Reshaping an antibody against ribonuclease P protein component 2

The target is ribonuclease P protein component 2 from a Candidatus Aenigmatarchaeota archaeon: MKLKSMPSLRAKKRYVVFKLHTEDELSYANVRNAVYGSLEEWLGQKEMAVADVRLIQNLWNPKSHTGFIRCGHQHADAVSMGLALVHQIGDSKVAFQTVGVAGTIKSGKRKLEHARY

The starting antibody Fv, with VH and VL each numbered sequentially, is: VH: EVKLVESGEGLVKPGGSLKLSCAASGFTFRYEDMSWVRQTPEKRLDWVAYIKYGGSRKYYADTVKGRFTISRDNARNTLYLQMSSLKSEDTAMYYCTRDSGPDDGRGFDVWGTGTTVTVSS VL: DIVMTQSQKFMSTSVGDRVSVTCKASQNINNNLAWYQQKSGQSPKVVIYSASNRFSGVPDRFTGSGSGTDFTLTISNVQSEDLAEYFCHQHYSYPRTFGGGTKLEIK

Modelled complex:
Amino acid sequence: MKLKSMPSLRAKKRYVVFKLHTEDELSYANVRNAVYGSLEEWLGQKEMAVADVRLIQNLWNPKSHTGFIRCGHQHADAVSMGLALVHQIGDSKVAFQTVGVAGTIKSGKRKLEHARY
Amino acid sequence: EVKLVESGEGLVKPGGSLKLSCAASGFTFRYEDMSWVRQTPEKRLDWVAYIKYGGSRKYYADTVKGRFTISRDNARNTLYLQMSSLKSEDTAMYYCTRDSGPDDGRGFDVWGTGTTVTVSS
Amino acid sequence: DIVMTQSQKFMSTSVGDRVSVTCKASQNINNNLAWYQQKSGQSPKVVIYSASNRFSGVPDRFTGSGSGTDFTLTISNVQSEDLAEYFCHQHYSYPRTFGGGTKLEIK
């Protein structure tokens, strides 16, 4: 229908909260490129734009390798799946774990506090 | 090295038009939000326009709405600002910036070298 | 629009001193505030983000503090190379807005 954009002036958002498992230190730039590259491949350019995917740099923790990806609420499962497909960043073997999905940054931080690996 | 370089400086009369370009290198441009920020002769910094990665969402300062158009060419790693109906108060140094976007709080973490626009009769 | 106010336009200090630059937001912006340094003839550079986090390569004598509406950039043990103009900037909402700047002079 041609009016699909009118009712949602404020699309509901979610934060996919993740931990990146690796034995190496990784630069934020490499993590960002891997996340966006995988989601672009998994979703395609059209759906990635619709999902409004955003890795939040200010919430990336380079010591614990934890982070937040903002997306539309209907895309949280697809984002989690795209992360799970990443097995290598540069020369480093990696695994993404979705710790949880949250509606707010505060709730997402709480999920990180209660997570046990 | 992460780098932004603007071009298209000019001296134009009120009512004129000018197009600015910004060449990006050292990062994956198509994954980054971008903004234009200008600095007036009085040194005031004014945000001008924003464009989302992918190009679908754009925001403009009220002072430039309807006169300026931000756009991007991800294949050429280039950001643009098309300016029309220029006014004397548009005189400024124009900076291309990498914008951290909503929810990040890092502001504009990369700035270009700037290009001068002068609007004078 | 969120108005960012830097009430001191000029500040004069000496090498080794401690100086504080203040910034006030017209509404609560949580910690969504950045500080930029601009030296004469150069582009602005971010020095503090998220109110209190130093950007990579910024000396630890630069500290940011505050949240909500009142923010401070403190430079301890001021050095001659700290001669610059300092701008605060809210990254809370669009339109993004800046303070009017505070020019630091070193005598």
């Amino acid at each position: 229908m041609k009016l699909k954009s009118m009712p949602s002036l404020r699309a509901k958002k979610r934060y996919v909260v993740f931990k990146l498992h690796t034995e190496d230190e990784l630069s934020y730039a490499n993590v960002r490129n891997a996340v966006y590259g995988s989601l672009e491949e998994w979703l395609g350019q059209k759906e990635m734009a619709v999902a409004d995917v955003r890795l939040i740099q200010n919430l990336w923790n380079p010591k614990s390798h934890t982070g937040f990806i903002r997306c539309g609420h209907q895309h949280a499962d697809a984002v989690s799946m795209g992360l799970a497909l990443v097995h290598q960043i540069g020369d480093s073997k990696v695994a993404f774990q979705t710790v949880g999905v949250a509606g707010t940054i505060k709730s997402g931080k709480r999920k990180l506090e209660h997570a046990r690996y | 090295e992460v780098k932004l370089v603007e071009s298209g400086e000019g001296l134009v009369k009120p009512g004129g038009s000018l197009k600015l370009s910004c060449a990006a290198s050292g990062f994956t441009f198509r994954y980054e939000d971008m903004s234009w920020v200008r600095q007036t002769p009085e040194k005031r910094l004014d945000w001008v326009a924003y464009i989302k990665y992918g190009g679908s969402r754009k925001y403009y300062a009220d002072t430039v709405k309807g006169r300026f158009t931000i756009s991007r060419d991800n294949a050429r790693n280039t950001l643009y600002l098309q300016m029309s109906s220029l006014k004397s108060e548009d005189t400024a140094m124009y900076y291309c910036t990498r914008d951290s976007g909503p929810d990040d709080g890092r502001g504009f973490d990369v700035w270009g070298t700037g290009t001068t626009v002068t609007v004078s009769s | 629009d969120i108005v960012m106010t830097q009430s001191q336009k000029f500040m004069s200090t000496s090498v080794g001193d401690r100086v504080s630059v203040t910034c006030k937001a017209s509404q609560n912006i949580n910690n969504n505030l950045a500080w930029y340094q601009q030296k004469s003839g150069q582009s602005p550079k971010v020095v503090i983000y998220s109110a209190s986090n130093r950007f990579s390569g910024v000396p630890d004598r630069f500290t940011g503090s505050g949240s909500g509406t009142d923010f401070t950039l403190t430079i301890s043990n001021v050095q001659s190379e700290d001669l610059a103009e300092y701008f605060c900037h809210q990254h809370y909402s669009y339109p993004r807005t800046f303070g009017g700047g505070t020019k630091l002079e070193i005598k």

All structures and effects on binding here are a prediction model's presumably reasonable guesses, not measurements.

The first variant puts proline in place of VH Arg30 and tryptophan in place of VH Tyr53, and it is a far poorer predicted binder. The arginine forms a salt bridge with target Glu40, which proline cannot do. The tyrosine rests against target Tyr36, Met48 and Val53 and hydrogen-bonds to the Val53 backbone. With both replaced, no reliable pose emerges, so the starting design stays.

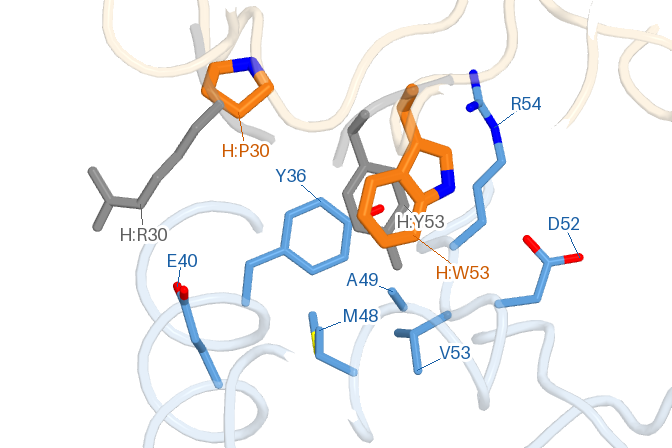
Tryptophan in place of VH Tyr53 and proline in place of VH Arg30 near target Tyr36, Glu40 and Met48, with old side chains gray, new ones orange and target residues blue. Only one of the repeated predictions is pictured each time, with dashes for its possible hydrogen bonds; the text counts only contacts that most of the models share.

Tryptophan in place of VH Tyr31, with arginine in place of VH Lys52, is predicted to boost binding. The tryptophan gives up hydrogen bonds to target Arg32 and Glu40, but covers Asn33 as well as Tyr36 and Glu40, so a broader ring may suit this helix face. The arginine keeps the salt bridge to target Asp52, though it loses a hydrogen bond to the Ala49 backbone and approaches the like-charged Arg54. Either substitution could be responsible, and both carry forward into the best design so far.

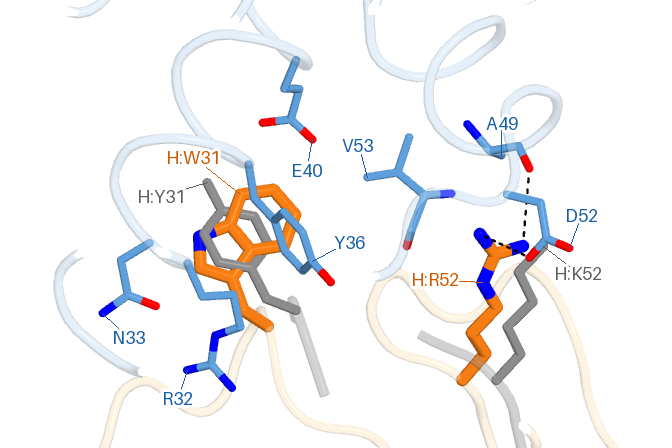
Tryptophan in place of VH Tyr31 and arginine in place of VH Lys52, with target Asn33, Tyr36, Glu40 and Asp52.

Next, tyrosine in place of VH Pro102, glutamate in place of both VH Asp103 and VH Asp104, and tryptophan in place of VH Arg106 are disfavored by the calculation. In this loop, CDR-H3, VH Asp103 pairs with target Arg54 and Arg70, while VH Asp104 hydrogen-bonds to the backbone of target Gln57 and Asn58. The pose shifts, and the glutamates reach target Lys13 and Ile105 instead, with one hydrogen bond to Asn58. Keeping the charge may not suffice when the side chain grows longer.

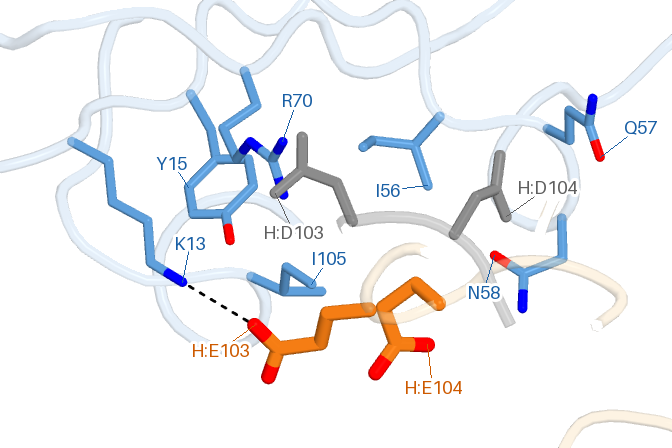
Glutamate in place of VH Asp103 and VH Asp104, with target Lys13, Gln57, Asn58, Arg70 and Ile105.

A variant with tryptophan in place of VH Tyr53 and phenylalanine in place of VL Tyr92 is predicted to diminish binding sharply. Neither residue at VL 92 touches the target steadily. At VH 53, tryptophan keeps only target Met48, losing Tyr36, Arg54 and the hydrogen bond to Val53 as the antibody moves. Both variants with this tryptophan fare badly, suggesting that the site has little room for it.

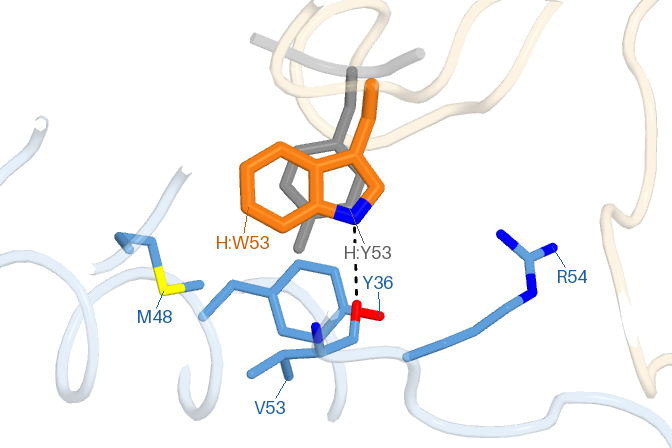
Tryptophan in place of VH Tyr53, with target Tyr36, Met48, Val53 and Arg54.

Methionine in place of VL Asn30 and aspartate in place of VL Ser93 leave predicted binding about the same. Neither position holds a lasting contact before or after, which probably explains why. Neither substitution is kept.

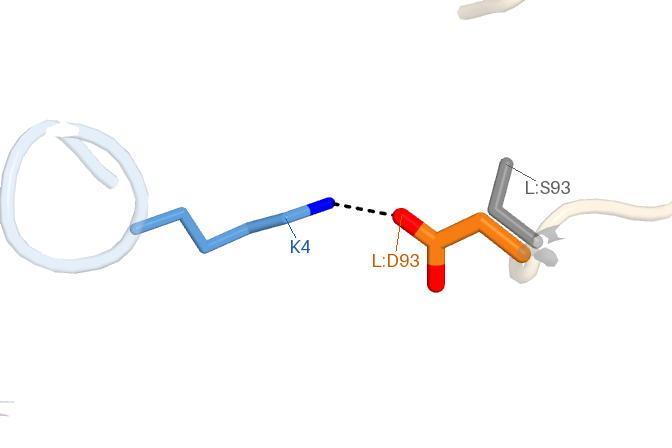
Aspartate in place of VL Ser93, with target Lys4.

With tyrosine in place of VH Pro102 and glutamate in place of VH Gly105, the antibody is a poorer predicted binder. The new side chains only graze the target, tyrosine at Arg70 and glutamate at Arg54, Ile56 and Asn58. Neighboring VH Asp104 gains a backbone hydrogen bond to target Asn58 but lets go of Ile56 and Gln57, so the added bulk may unseat the loop.

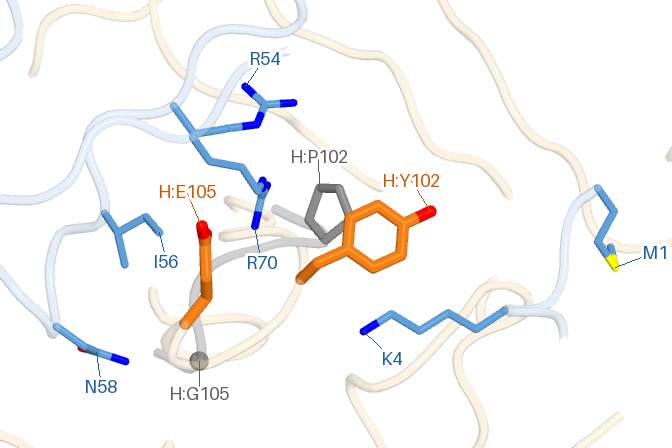
Glutamate in place of VH Gly105 and tyrosine in place of VH Pro102, with target Arg54, Ile56, Asn58 and Arg70.

The calculation is roughly indifferent to arginine in place of VH Pro102 with aspartate in place of VL Ser93. The proline only brushes target Arg54 in this design, so there may be little to lose. The arginine ends up near the like-charged target Arg10 in a shifted pose, and the aspartate again finds no partner. The best design so far stands.

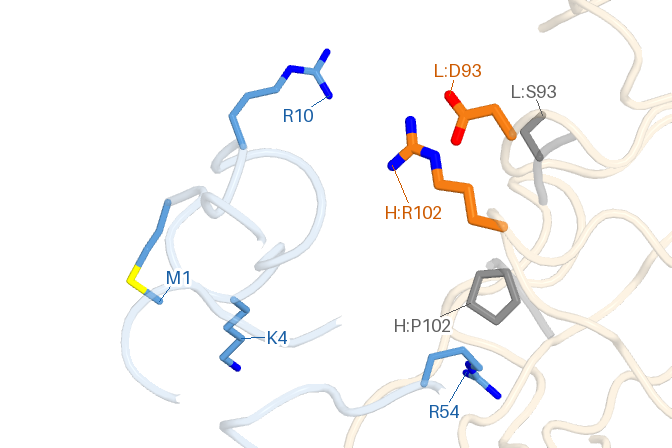
Arginine in place of VH Pro102 and aspartate in place of VL Ser93, with target Lys4, Arg10 and Arg54.

Aspartate in place of VH Glu32 and methionine in place of VH Pro102 make little difference to predicted binding. The shorter acid still pairs with target Arg32, and the methionine settles against target Leu3 and Lys4. These added contacts near the target's N-terminus bring no evident gain, and the pair is set aside.

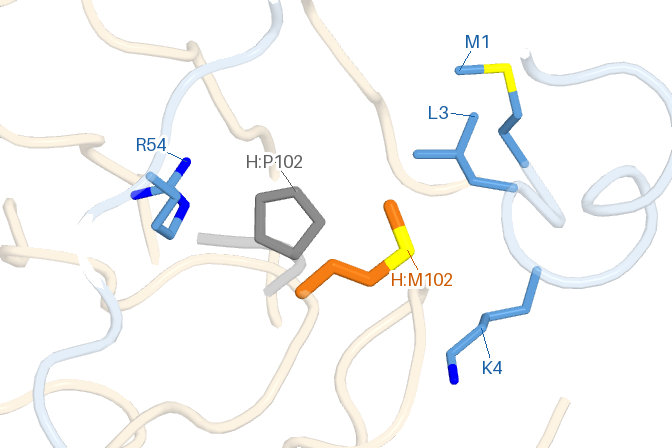
Methionine in place of VH Pro102, with target Leu3, Lys4 and Arg54.

Another variant has asparagine in place of VH Asp103, glycine in place of VH Arg106, tyrosine in place of VL Asn30 and leucine in place of VL Tyr94. It is strongly disfavored by the calculation. The neutral asparagine forfeits the salt bridges to target Arg54 and Arg70, and glycine abandons target Gln57 and Asn58. The VL substitutions contribute almost no contact. VH Asp104 picks up target Arg54 in the altered pose, but apparently cannot make up for the losses.

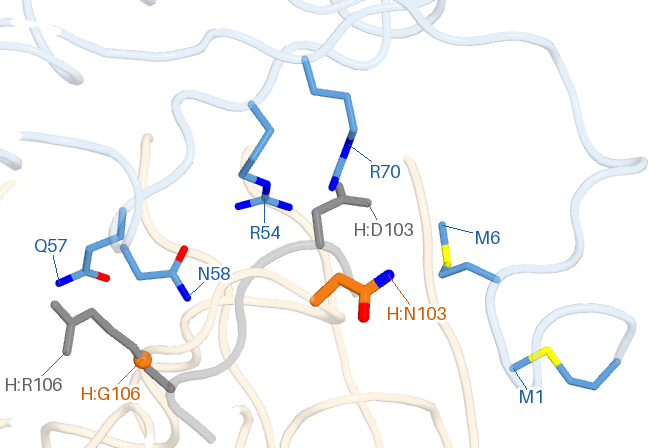
Asparagine in place of VH Asp103 and glycine in place of VH Arg106, with target Arg54, Gln57, Asn58 and Arg70.

Tyrosine in place of VH Trp31, glutamate in place of VH Asp104, histidine in place of VH Arg106 and serine in place of VL His91 are together predicted to diminish binding. The restored tyrosine regains its hydrogen bonds, the histidine still reaches target Gln57 and Asn58, and VL 91 stays out of contact. The glutamate, however, loses the hydrogen bond to the target Asn58 backbone. It is a plausible culprit, though the pose also moves and no substitution is isolated.

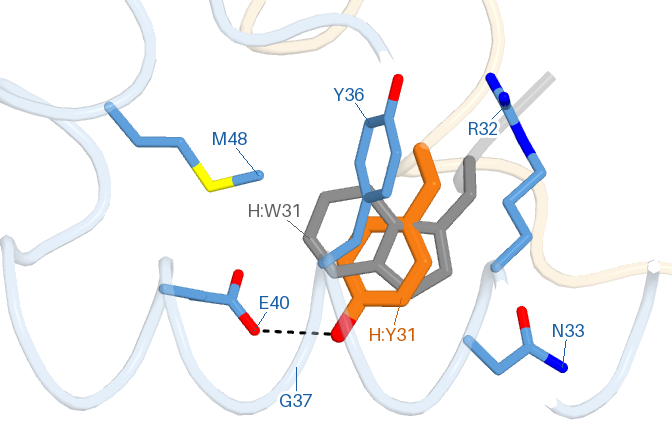
Tyrosine in place of VH Trp31, with target Arg32, Asn33, Tyr36 and Glu40.

Putting isoleucine in place of VH Asp33 and serine in place of VH Asp103 gives a much poorer predicted binder. Both aspartates form salt bridges with target Arg54, and VH Asp103 also holds target Arg70. Without them the model cannot place the antibody with confidence, which suggests that this basic patch needs acidic partners.

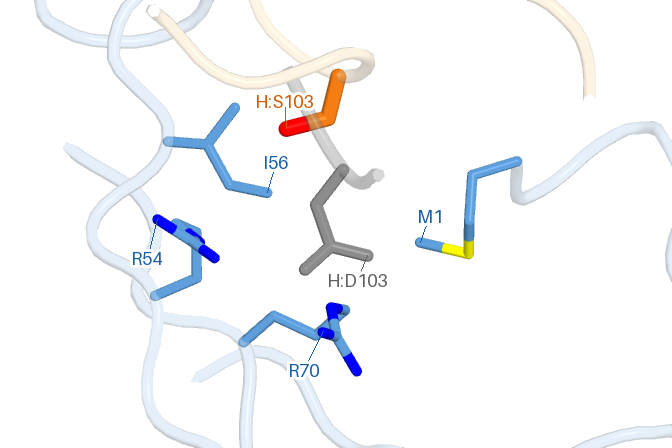
Serine in place of VH Asp103, laid onto the earlier design's pose, with target Arg54, Ile56 and Arg70.

Tyrosine in place of VH Glu32, asparagine in place of VH Gly54, glutamine in place of VH Arg57 and phenylalanine in place of VH Arg106 are favored by the calculation. The tyrosine trades a salt bridge with target Arg32 for packing against it, and the asparagine just reaches target Ala49. The glutamine hydrogen-bonds to target Asp52 and Arg54, perhaps helped by having no positive charge to repel the latter. The phenylalanine lies across target Gln57 and Asn58.

The pose adjusts too, with VH Arg52 taking over the hydrogen bond to the target Val53 backbone from VH Tyr53. The credit cannot be divided, and all four substitutions enter the best design so far.

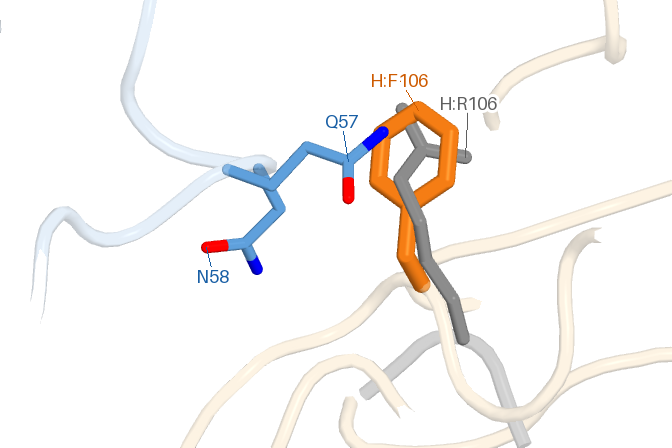
Phenylalanine in place of VH Arg106, with target Gln57 and Asn58.

Phenylalanine in place of VH Pro102, with glutamate in place of VH Asp104, makes a poorer predicted binder. The ring leaves target Arg54 for Pro7 and Arg70 as the pose shifts, and the glutamate again strays from target Gln57 toward Ile105. The short aspartate seems better matched to this stretch of backbone.

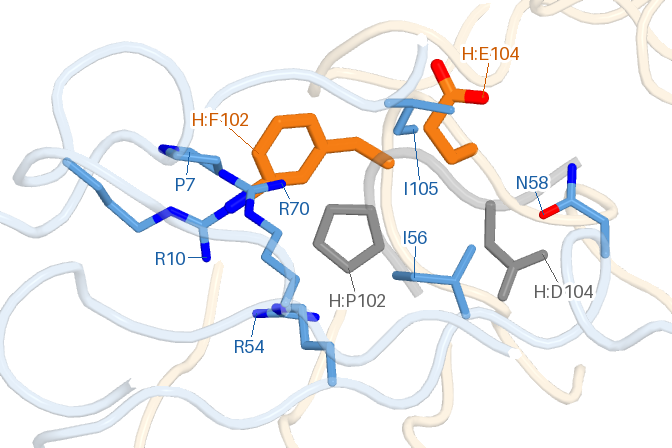
Glutamate in place of VH Asp104 and phenylalanine in place of VH Pro102, with target Pro7, Arg54, Asn58, Arg70 and Ile105.

The next variant carries arginine in place of VH Tyr50, tryptophan in place of VH Ser56, and isoleucine in place of both VH Gly105 and VH Asp109. It is predicted to diminish binding greatly. VH Tyr50 hydrogen-bonds to target Arg54, and VH Asp109 to target Gln57. Charge repulsion at Arg54 or crowding where two small residues sat could be to blame, but there is no trustworthy pose to check.

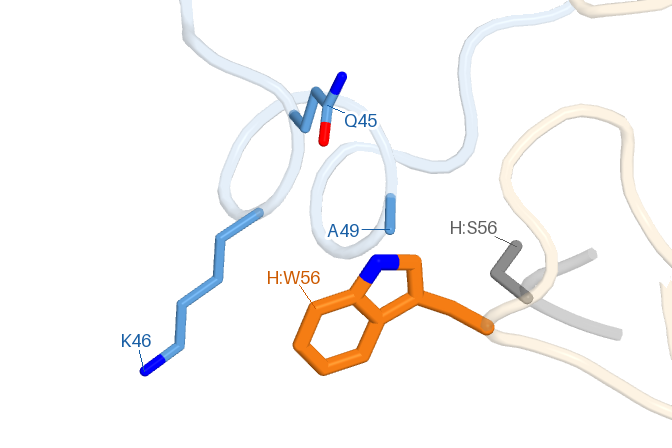
Tryptophan in place of VH Ser56, with target Gln45, Lys46 and Ala49.

Leucine in place of VH Phe108 and serine in place of VL His91 yield a better predicted binder. Neither position touches the target steadily, so their own contacts do not explain it. Elsewhere, the backbones of VH Pro102 and VH Asp103 gain hydrogen bonds to target Arg70, while VH Tyr53 loses target Met48. Smaller side chains may let CDR-H3 settle differently, although the serine also appeared in an earlier, disfavored combination. Both substitutions carry forward.

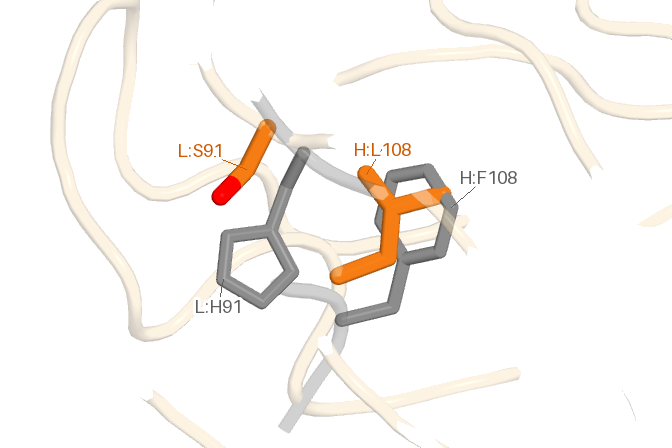
Leucine in place of VH Phe108 and serine in place of VL His91, with no target residue close enough to draw.

Leucine in place of VH Arg52 and phenylalanine in place of VL Tyr94 are heavily disfavored by the calculation. Leucine can make neither the salt bridge to target Asp52 nor the hydrogen bond to the Val53 backbone, and the new hydrogen bonds to target Arg70 disappear as well. Since VL 94 stays clear of the target, losing the arginine is the likelier cause.

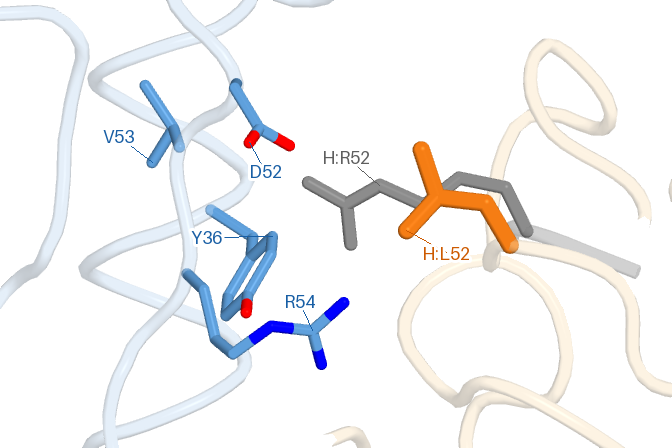
Leucine in place of VH Arg52, with target Tyr36, Asp52, Val53 and Arg54.

The best design overall therefore carries VH Trp31, Tyr32, Arg52, Asn54, Gln57, Phe106 and Leu108, plus VL Ser91. It is a far better predicted binder than the start, with a confidently modelled interface.

Its sequence is: VH: EVKLVESGEGLVKPGGSLKLSCAASGFTFRWYDMSWVRQTPEKRLDWVAYIRYNGSQKYYADTVKGRFTISRDNARNTLYLQMSSLKSEDTAMYYCTRDSGPDDGFGLDVWGTGTTVTVSS VL: DIVMTQSQKFMSTSVGDRVSVTCKASQNINNNLAWYQQKSGQSPKVVIYSASNRFSGVPDRFTGSGSGTDFTLTISNVQSEDLAEYFCHQSYSYPRTFGGGTKLEIK

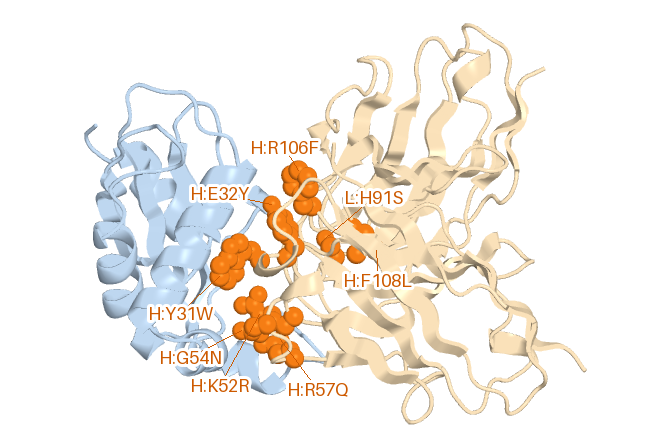
The whole final complex, with the target pale blue, the antibody pale orange and side chains that differ from the start as orange spheres.

Against this target, the predictions favor an interface carried mostly by VH. On the target helix running from Arg32 to Glu40, they favor aromatic rings, with tryptophan at VH 31 and tyrosine at VH 32 and VH 53, alongside VH Arg30 paired with Glu40. Around target Asp52, Arg54 and Arg70, they favor complementary charges and hydrogen bonds from VH Asp33, Tyr50, Arg52, Gln57 and Asp103. Target Gln57 and Asn58 are best met by the short VH Asp104 and the flat VH Phe106, and smaller residues at VH 108 and VL 91 are favored as a pair.

The calculation advises against removing the charges at VH 33, 52 and 103, lengthening the CDR-H3 aspartates, putting tryptophan at VH 53 or an aromatic ring at VH 102, and adding bulk at VH 105. Every variant combines substitutions, so these preferences are inferences, firmest where the same pattern recurs.